This binder, a nanobody, covers a patch of its target made mostly of loops with one short strand. The patch is greasy in the middle and carries charged residues around its rim. The target is a SET domain-containing protein from Spirurina, a group of parasitic nematodes. Everything here, structures and binding outcomes alike, is computed; nothing has been measured.

Here is the target: MFVVNDREVREDHKTRALQTLPAFFEIKASKIPKAGLGVFAKIDIPVGLVFGPYQGILLCDSKKADQHGYSWEIRIAGKPSQFVDGSDPRYSNWMRYINSSRFEKEQNLIAFQYNGSVYYRVFRPISEGIELLVWYGNKYGESLGVLCASQRTKRPSIPIEKNPFIF
And here is the starting binder: EVQLAESGGGLVEPGGSLRLSCAASGRTSGINFMGWGRQAPGKQRELVATILNDGSAGYVDSVKGRFTISRDNAKNTVYLQMNSLKPEDTAVYYCNAVSFLDENYVSKSWGQGTQVTVSS

The two are predicted to dock like this:
Amino acid sequence: MFVVNDREVREDHKTRALQTLPAFFEIKASKIPKAGLGVFAKIDIPVGLVFGPYQGILLCDSKKADQHGYSWEIRIAGKPSQFVDGSDPRYSNWMRYINSSRFEKEQNLIAFQYNGSVYYRVFRPISEGIELLVWYGNKYGESLGVLCASQRTKRPSIPIEKNPFIF
Amino acid sequence: EVQLAESGGGLVEPGGSLRLSCAASGRTSGINFMGWGRQAPGKQRELVATILNDGSAGYVDSVKGRFTISRDNAKNTVYLQMNSLKPEDTAVYYCNAVSFLDENYVSKSWGQGTQVTVSS
Repeated sequence: MFVVNDREVREDHKTRALQTLPAFFEIKASKIPKAGLGVFAKIDIPVGLVFGPYQGILLCDSKKADQHGYSWEIRIAGKPSQFVDGSDPRYSNWMRYINSSRFEKEQNLIAFQYNGSVYYRVFRPISEGIELLVWYGNKYGESLGVLCASQRTKRPSIPIEKNPFIF
Repeated sequence: EVQLAESGGGLVEPGGSLRLSCAASGRTSGINFMGWGRQAPGKQRELVATILNDGSAGYVDSVKGRFTISRDNAKNTVYLQMNSLKPEDTAVYYCNAVSFLDENYVSKSWGQGTQVTVSS
């Protein structure tokens, strides 16, 4: 089993997203300028761990989902796209605090879809004290038209995994 | 508690190879992953390689393609094959083991280390 579980949410739902944070992470000021809070490793984190699902409010309106930078598009064959919006910490989990990477070298998590939900996978070892940073792939290049870090706030389609627990 | 015993360090010339071993004993059934870190003189300990119970391995960029981590679950032993060694690989290498008892608790152990020296 390589999926890290969320902590149990107690009576006070106002802090739901914070309450779900596993013990081996901490939330503090991000090292990315103007990014607010970020998630940092309190222990060494191995390649192959999976976090998820990313929790939030499901939206069908891309314009609403794009306003806050906390949304992932969920693609379902034969259906219009949905979006999972983690902007409200009362209805989201700790993964909302994981910031997007600005460039490939700092990225340590890859986002992917499985069974209608969004998950993050560790693809580089994360030493104690290092910030968790996610994007949809580990490459930049002409094939996808991925731009510089300043444009990573957009929500591109993320890959769908058939079996995300086999690496 | 998990006890870790490293071996295989030594002195080697640049371009050479070494194979480190780390045997785990004690409460090994709860280990989720094992790995290797290293600490060069005057520097902080850094993670080098990790391996999960299913054999999924990962490396820091500076050793990728040169080092290979592997495990023998029957012997509770993890190995680090170090090829094309460079002087900057000189460090004490430490084995570690991590157990996620659940999302509320984590246990980690480090070995005492084995010295690797790469010089002419």

Residues are counted straight along each chain, not by an antibody numbering scheme. In the starting model, the binder's third loop puts Phe100 against the target's Phe24, Ile43 and Leu49, and Glu103 beside the target's Arg7. The second loop lays Thr50 and Leu52 on the target's Pro46. At the rim, binder Asp61 pairs with target Arg124, and binder Lys108 with target Glu128.

The first variant has three substitutions: alanine in place of Phe33, asparagine in place of Ser56 and glutamate in place of Ser107. Phe33, in the first loop, lies on the target's Asp44 and Pro46; the two serines touch nothing steadily. Predicted affinity increases greatly relative to the start, so all three substitutions carry forward. Ala33 keeps Pro46 and gives up Asp44, Asn56 now rests on the target's Phe167, and Glu107 still has no steady contact. The new Phe167 contact may help, but the three changes arrive together and can't be ranked.

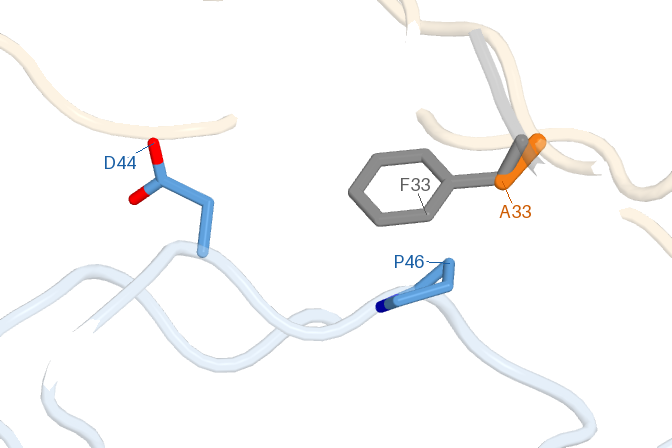
Alanine in place of Phe33, near the target's Asp44 and Pro46 (old side chain gray, new one orange, target residues blue). In every panel, a dashed line is a polar contact in that particular model; the discussion ignores those that don't recur across predictions.

Next, arginine in place of Asn56, isoleucine in place of Gly58 and threonine in place of Glu103. Asn56 rests on Phe167, Gly58 grazes Val47 and Pro125, and Glu103 lies along Asn5, Asp6 and Arg7, with a backbone-to-backbone hydrogen bond to Ala23. Predicted binding trails that of the best design so far by a wide margin. The model finds no pose it trusts, so there are no new contacts to read. One likely factor is that threonine lacks the negative charge that suits the target's Arg7.

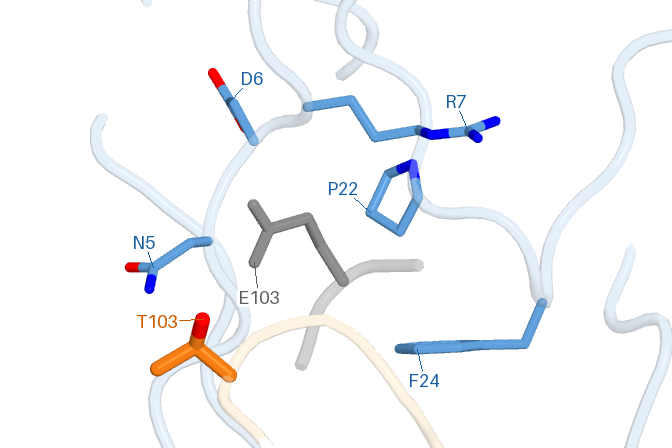
Threonine in place of Glu103, laid onto the earlier pose, with target residues Asn5, Asp6, Arg7, Pro22 and Phe24.

Now three neighbors in and beside the second loop: leucine in place of Thr50, serine in place of Gly58 and arginine in place of Tyr59. Thr50 sits on Pro46 and Pro125, and its side chain hydrogen-bonds to the backbone of Val47. Gly58 grazes Val47 and Pro125, and Tyr59 grazes Pro125. For binding to the target, this set is predicted to be very harmful. Its placement is too uncertain to give contacts. Leucine can't make threonine's side-chain hydrogen bond, which may be part of the cost.

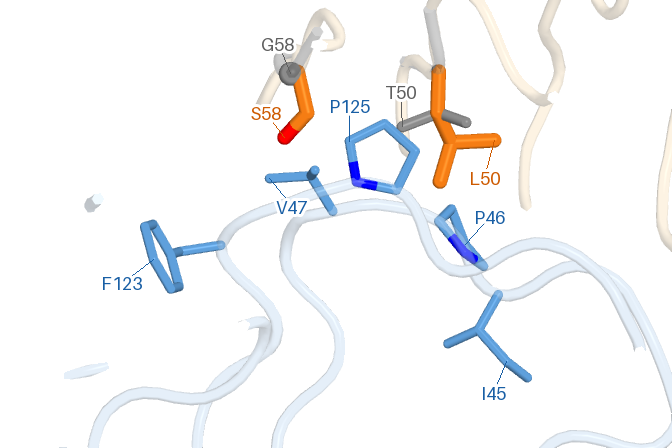
Leucine in place of Thr50 and serine in place of Gly58, laid onto the earlier pose, near the target's Pro46, Val47 and Pro125.

The following variant has leucine in place of Thr50, with aspartate in place of both Asn53 and Asn56. Thr50 holds Pro46, Pro125 and the Val47 backbone; Asn53 rests on Phe2 and Asn56 on Phe167. Predicted affinity is sharply decreased relative to the best design so far, and no dependable interface emerges. Perhaps a negative charge at position 53 sits poorly against greasy Phe2, though leucine's lost hydrogen bond is tangled up in the same result.

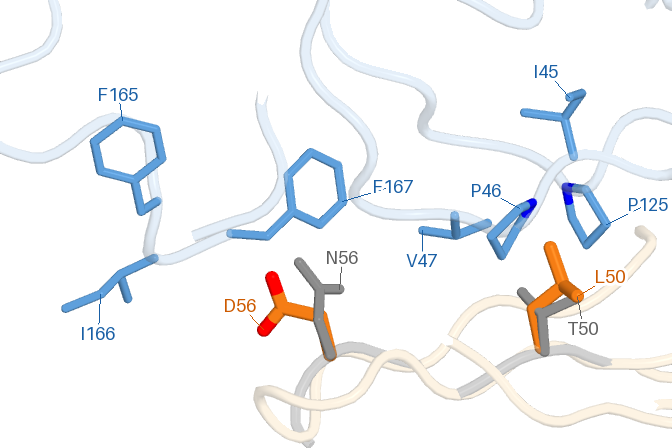
Leucine in place of Thr50 and aspartate in place of Asn56, laid onto the earlier pose, near the target's Pro46, Val47, Pro125 and Phe167.

Here we have valine in place of Asn32, phenylalanine in place of Thr50 and valine in place of Asn56. Asn32, in the first loop, rests on Phe2; Thr50 and Asn56 have the contacts we've just seen. Binding by this variant is predicted to fall far short of the best design so far. The model can't say how it docks. Phenylalanine is bulkier than threonine and can't make its hydrogen bond, a plausible part of the loss.

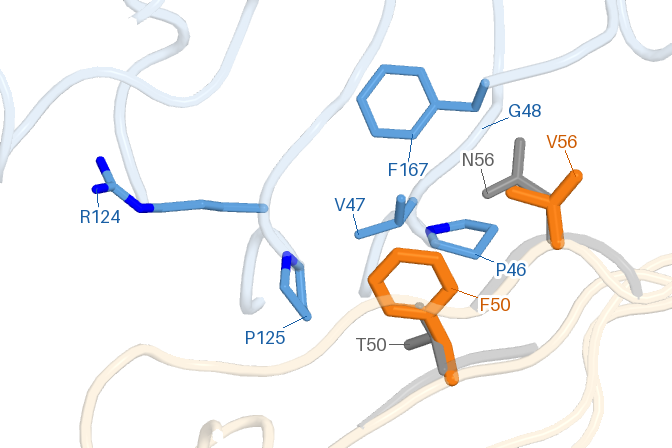
Phenylalanine in place of Thr50 and valine in place of Asn56, laid onto the earlier pose, near the target's Pro46, Val47, Pro125 and Phe167.

Consider methionine in place of Thr50, threonine in place of Asp102 and lysine in place of Asn104. Thr50 bonds to the Val47 backbone; in the third loop, Asp102 grazes Phe24 and Asn104 hydrogen-bonds to Arg7. For binding to the target, the combination is predicted to be strongly harmful, with no reliable placement. Lysine brings a positive charge up to the positive Arg7, so repulsion is a reasonable suspect.

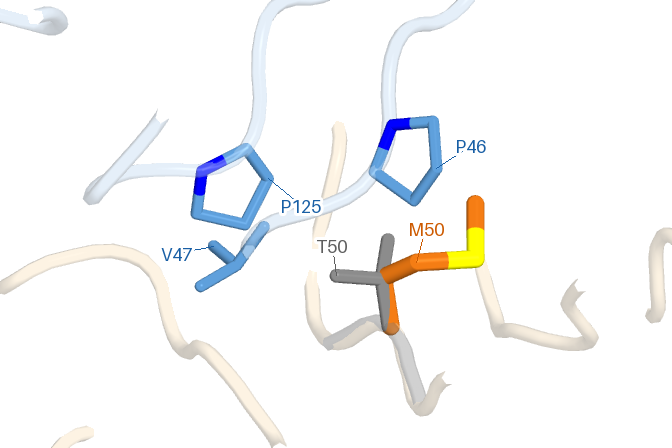
Methionine in place of Thr50, laid onto the earlier pose, near the target's Pro46, Val47 and Pro125.

Staying in the second loop, take methionine in place of Leu52, aspartate in place of Asn56 and proline in place of Ala57. Leu52 touches Phe2, Pro46 and Gly48; Asn56 rests on Phe167; Ala57 grazes Val47. Predicted affinity is much decreased relative to the best design so far. This time the contacts can be read: Met52 keeps Pro46 and gains Leu49 but loses Phe2 and Gly48, while Asp56 and Pro57 keep their old neighbors. The lost contacts at position 52 fit the direction, but hardly explain so large a drop.

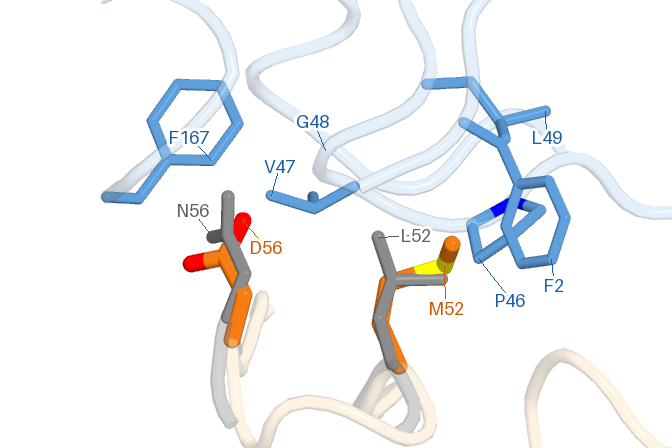
Methionine in place of Leu52 and aspartate in place of Asn56, with target residues including Phe2, Pro46, Gly48, Leu49 and Phe167.

Two larger aromatics come next, tryptophan in place of Asn32 and phenylalanine in place of Leu52, along with glutamate in place of Asp102. Asn32 and Leu52 both touch Phe2, and Leu52 also reaches Pro46 and Gly48; Asp102 grazes Phe24. Binding by this variant is predicted to trail that of the best design so far by a long way. The docking stays unresolved. The added bulk around Phe2 may be more than the site can take.

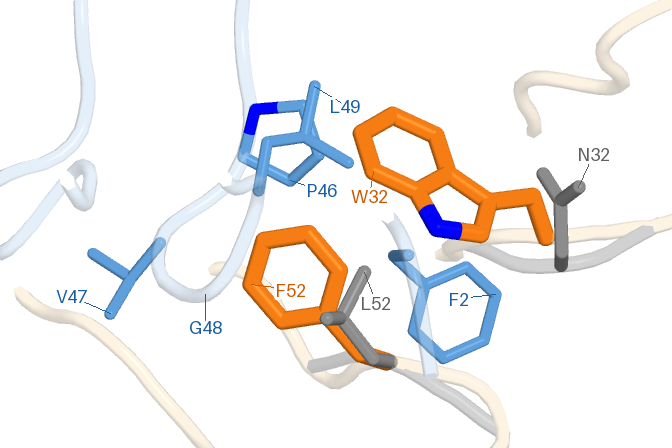
Phenylalanine in place of Leu52 and tryptophan in place of Asn32, laid onto the earlier pose, near the target's Phe2, Pro46 and Gly48.

Now phenylalanine in place of Asn32, threonine in place of Asp54 and leucine in place of Phe100. Asn32 rests on Phe2, Asp54 grazes Met1, and Phe100 is buried among Phe24, Ile43, Pro46 and Leu49. For binding to the target, these changes are predicted to be severely harmful, and the model offers no settled interface. Leucine is greasy but lacks the aromatic ring that lies against Phe24, which could matter here.

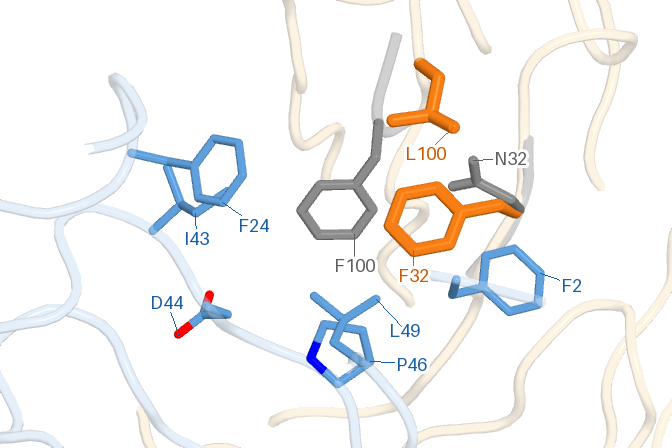
Leucine in place of Phe100 and phenylalanine in place of Asn32, laid onto the earlier pose, near the target's Phe2, Phe24, Ile43, Pro46 and Leu49.

This variant carries phenylalanine in place of Leu52, proline in place of Ala57 and alanine in place of Asn104. Leu52 covers Phe2, Pro46 and Gly48, Ala57 grazes Val47, and Asn104 hydrogen-bonds to Arg7. Predicted affinity is heavily decreased relative to the best design so far, without a trustworthy pose. Phenylalanine may simply be too large where leucine fits, but the other two changes could contribute.

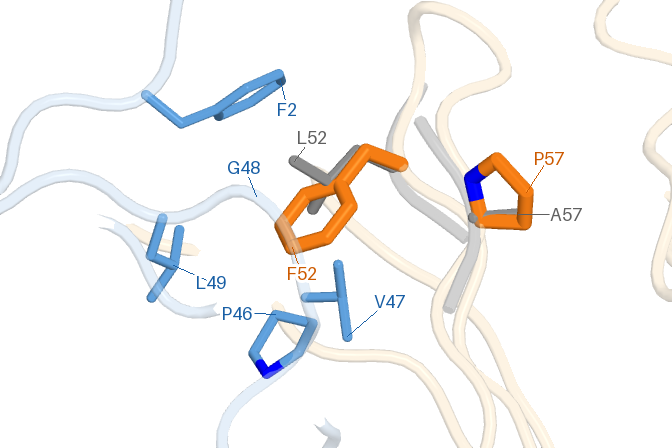
Phenylalanine in place of Leu52 and proline in place of Ala57, laid onto the earlier pose, near the target's Phe2, Pro46, Val47 and Gly48.

Next come glycine in place of Asn56, lysine in place of Tyr59 and glutamine in place of Glu103. Asn56 rests on Phe167, Tyr59 grazes Pro125, and Glu103 lies along Asn5, Asp6 and Arg7. Binding by this variant is predicted to be far weaker than that of the best design so far, and its position on the target is unclear. Glutamine is close to glutamate in size but uncharged, so a weaker attraction to Arg7 is one likely factor.

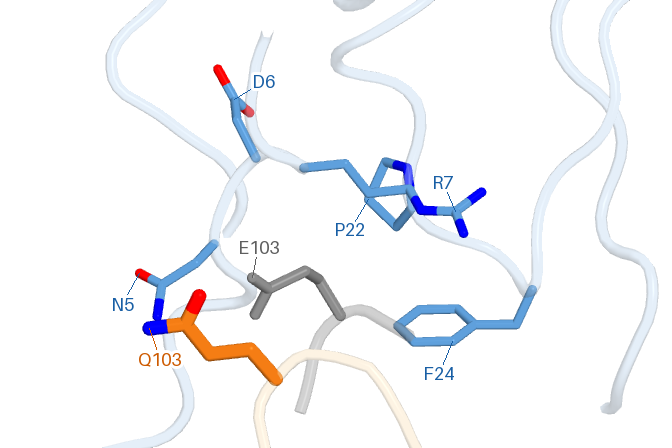
Glutamine in place of Glu103, laid onto the earlier pose, near the target's Asn5, Asp6, Arg7 and Pro22.

Here are leucine in place of Asn32, tyrosine in place of Thr50 and lysine in place of Phe100. Asn32 rests on Phe2, Thr50 bonds to the Val47 backbone, and Phe100 fills the greasy center. For binding to the target, the set is predicted to be very damaging, and no contacts can be assigned. A charged lysine is probably a poor match for Phe24, Ile43 and Leu49.

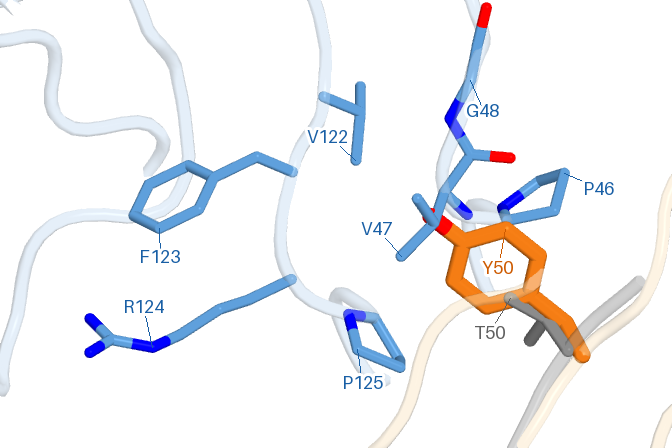
Tyrosine in place of Thr50, laid onto the earlier pose, near the target's Pro46, Val47, Arg124 and Pro125.

Consider serine in place of Leu52, arginine in place of Phe100 and serine in place of Glu103. The old residues touch, in turn, Phe2 with Pro46 and Gly48; the greasy center around Phe24; and the stretch from Asn5 to Arg7. Predicted affinity drops steeply relative to the best design so far, and the interface can't be resolved. Arginine's charge likely suits that greasy center badly, though all three sites lose their original chemistry.

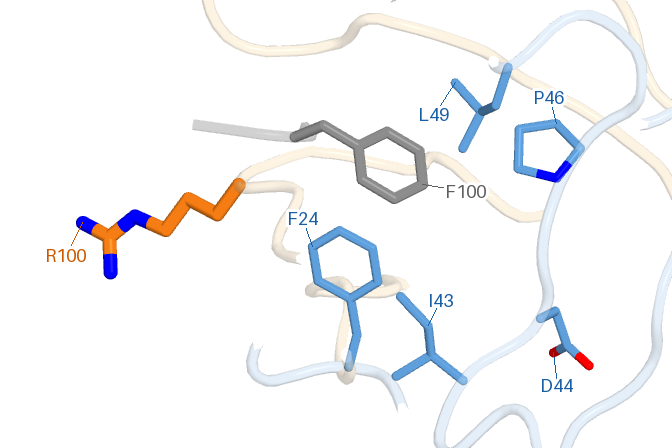
Arginine in place of Phe100, laid onto the earlier pose, near the target's Phe24, Ile43, Pro46 and Leu49.

Now leucine in place of both Thr50 and Asn56, with serine in place of Lys108. Thr50 holds Pro46, Pro125 and the Val47 backbone, Asn56 rests on Phe167, and Lys108, in the third loop, lies on Ile43. Binding by this variant is predicted to trail the best design so far by a large margin, with no firm docking. Leucine at 50 forfeits the hydrogen bond to Val47, a likely contributor.

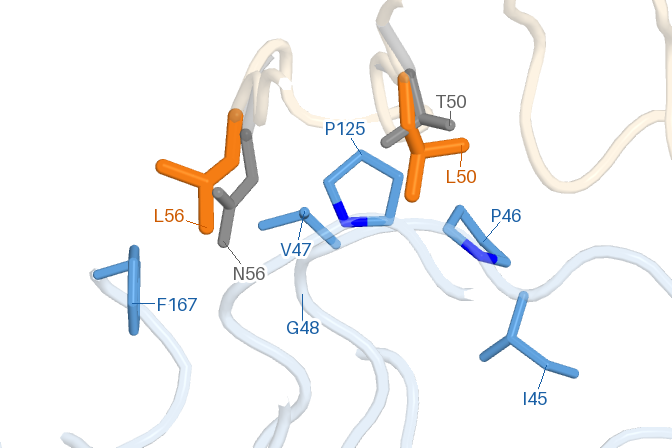
Leucine in place of Thr50 and Asn56, laid onto the earlier pose, near the target's Pro46, Val47, Pro125 and Phe167.

The next variant has methionine in place of Asp54, valine in place of Gly58 and tryptophan in place of Phe100. Asp54 grazes Met1, Gly58 grazes Val47 and Pro125, and Phe100 sits in the greasy center. For binding to the target, this is predicted to be highly harmful, and the model doesn't commit to an arrangement. Tryptophan keeps an aromatic character but is larger, so crowding is possible.

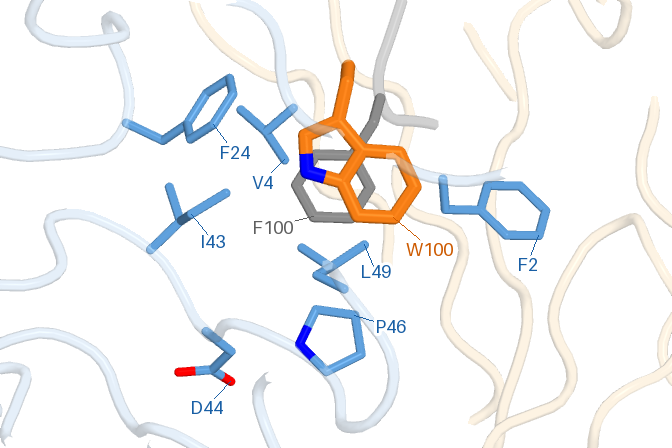
Tryptophan in place of Phe100, with target residues including Phe24, Ile43, Pro46 and Leu49.

Finally, three third-loop substitutions: serine in place of Asp102, threonine in place of Asn104 and glutamate in place of Tyr105. Asp102 grazes Phe24, Asn104 hydrogen-bonds to Arg7, and Tyr105 has no steady contact. Predicted affinity is clearly increased relative to the best design so far, so these three carry forward too. Thr104 now packs against Arg7 instead of hydrogen-bonding to it; Ser102 still grazes Phe24, and Glu105 still touches nothing steadily. These contacts don't explain the gain, and no single change can claim it.

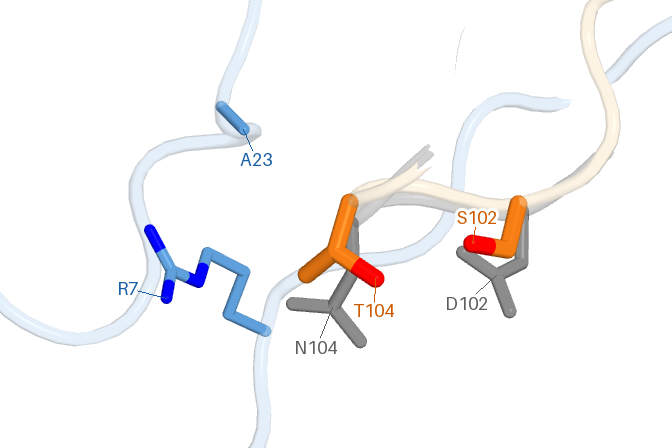
Threonine in place of Asn104 and serine in place of Asp102, near the target's Arg7 and Ala23.

That last variant is the best design overall, predicted to bind far better than the start: EVQLAESGGGLVEPGGSLRLSCAASGRTSGINAMGWGRQAPGKQRELVATILNDGNAGYVDSVKGRFTISRDNAKNTVYLQMNSLKPEDTAVYYCNAVSFLSETEVEKSWGQGTQVTVSS

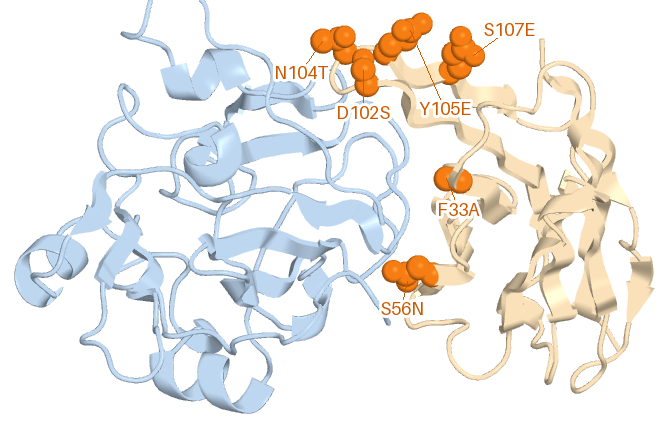
The whole final complex, target pale blue and binder pale orange, with the side chains that differ from the start as orange spheres.

So what do the predictions favor on this target? Keep the greasy center filled: phenylalanine at binder position 100, against Phe24, Ile43, Pro46 and Leu49. Leucine, tryptophan, lysine and arginine there all sit in losing variants. Keep leucine at 52; methionine, phenylalanine and serine fare no better. Keep threonine at 50, small and able to hydrogen-bond to the Val47 backbone; every larger residue tried there comes with a large predicted loss.

At the rim, match charge. Glutamate at 103 suits Arg7, and its uncharged replacements all appear in losing variants. Asp61 and Lys108 pair with Arg124 and Glu128 in the final model. Beside Arg7, position 104 accepts threonine, while lysine and alanine appear only in losing sets. Asparagine at 32 and 56, against Phe2 and Phe167, is also worth keeping, and alanine at 33 is enough to touch Pro46.

Hold all this with some doubt. Every variant changes three positions at once, so no substitution is tested alone, and a harmless one may have been dragged down by its companions. The safer course is to leave the central contacts alone and explore where the binder touches lightly, preferably one change at a time.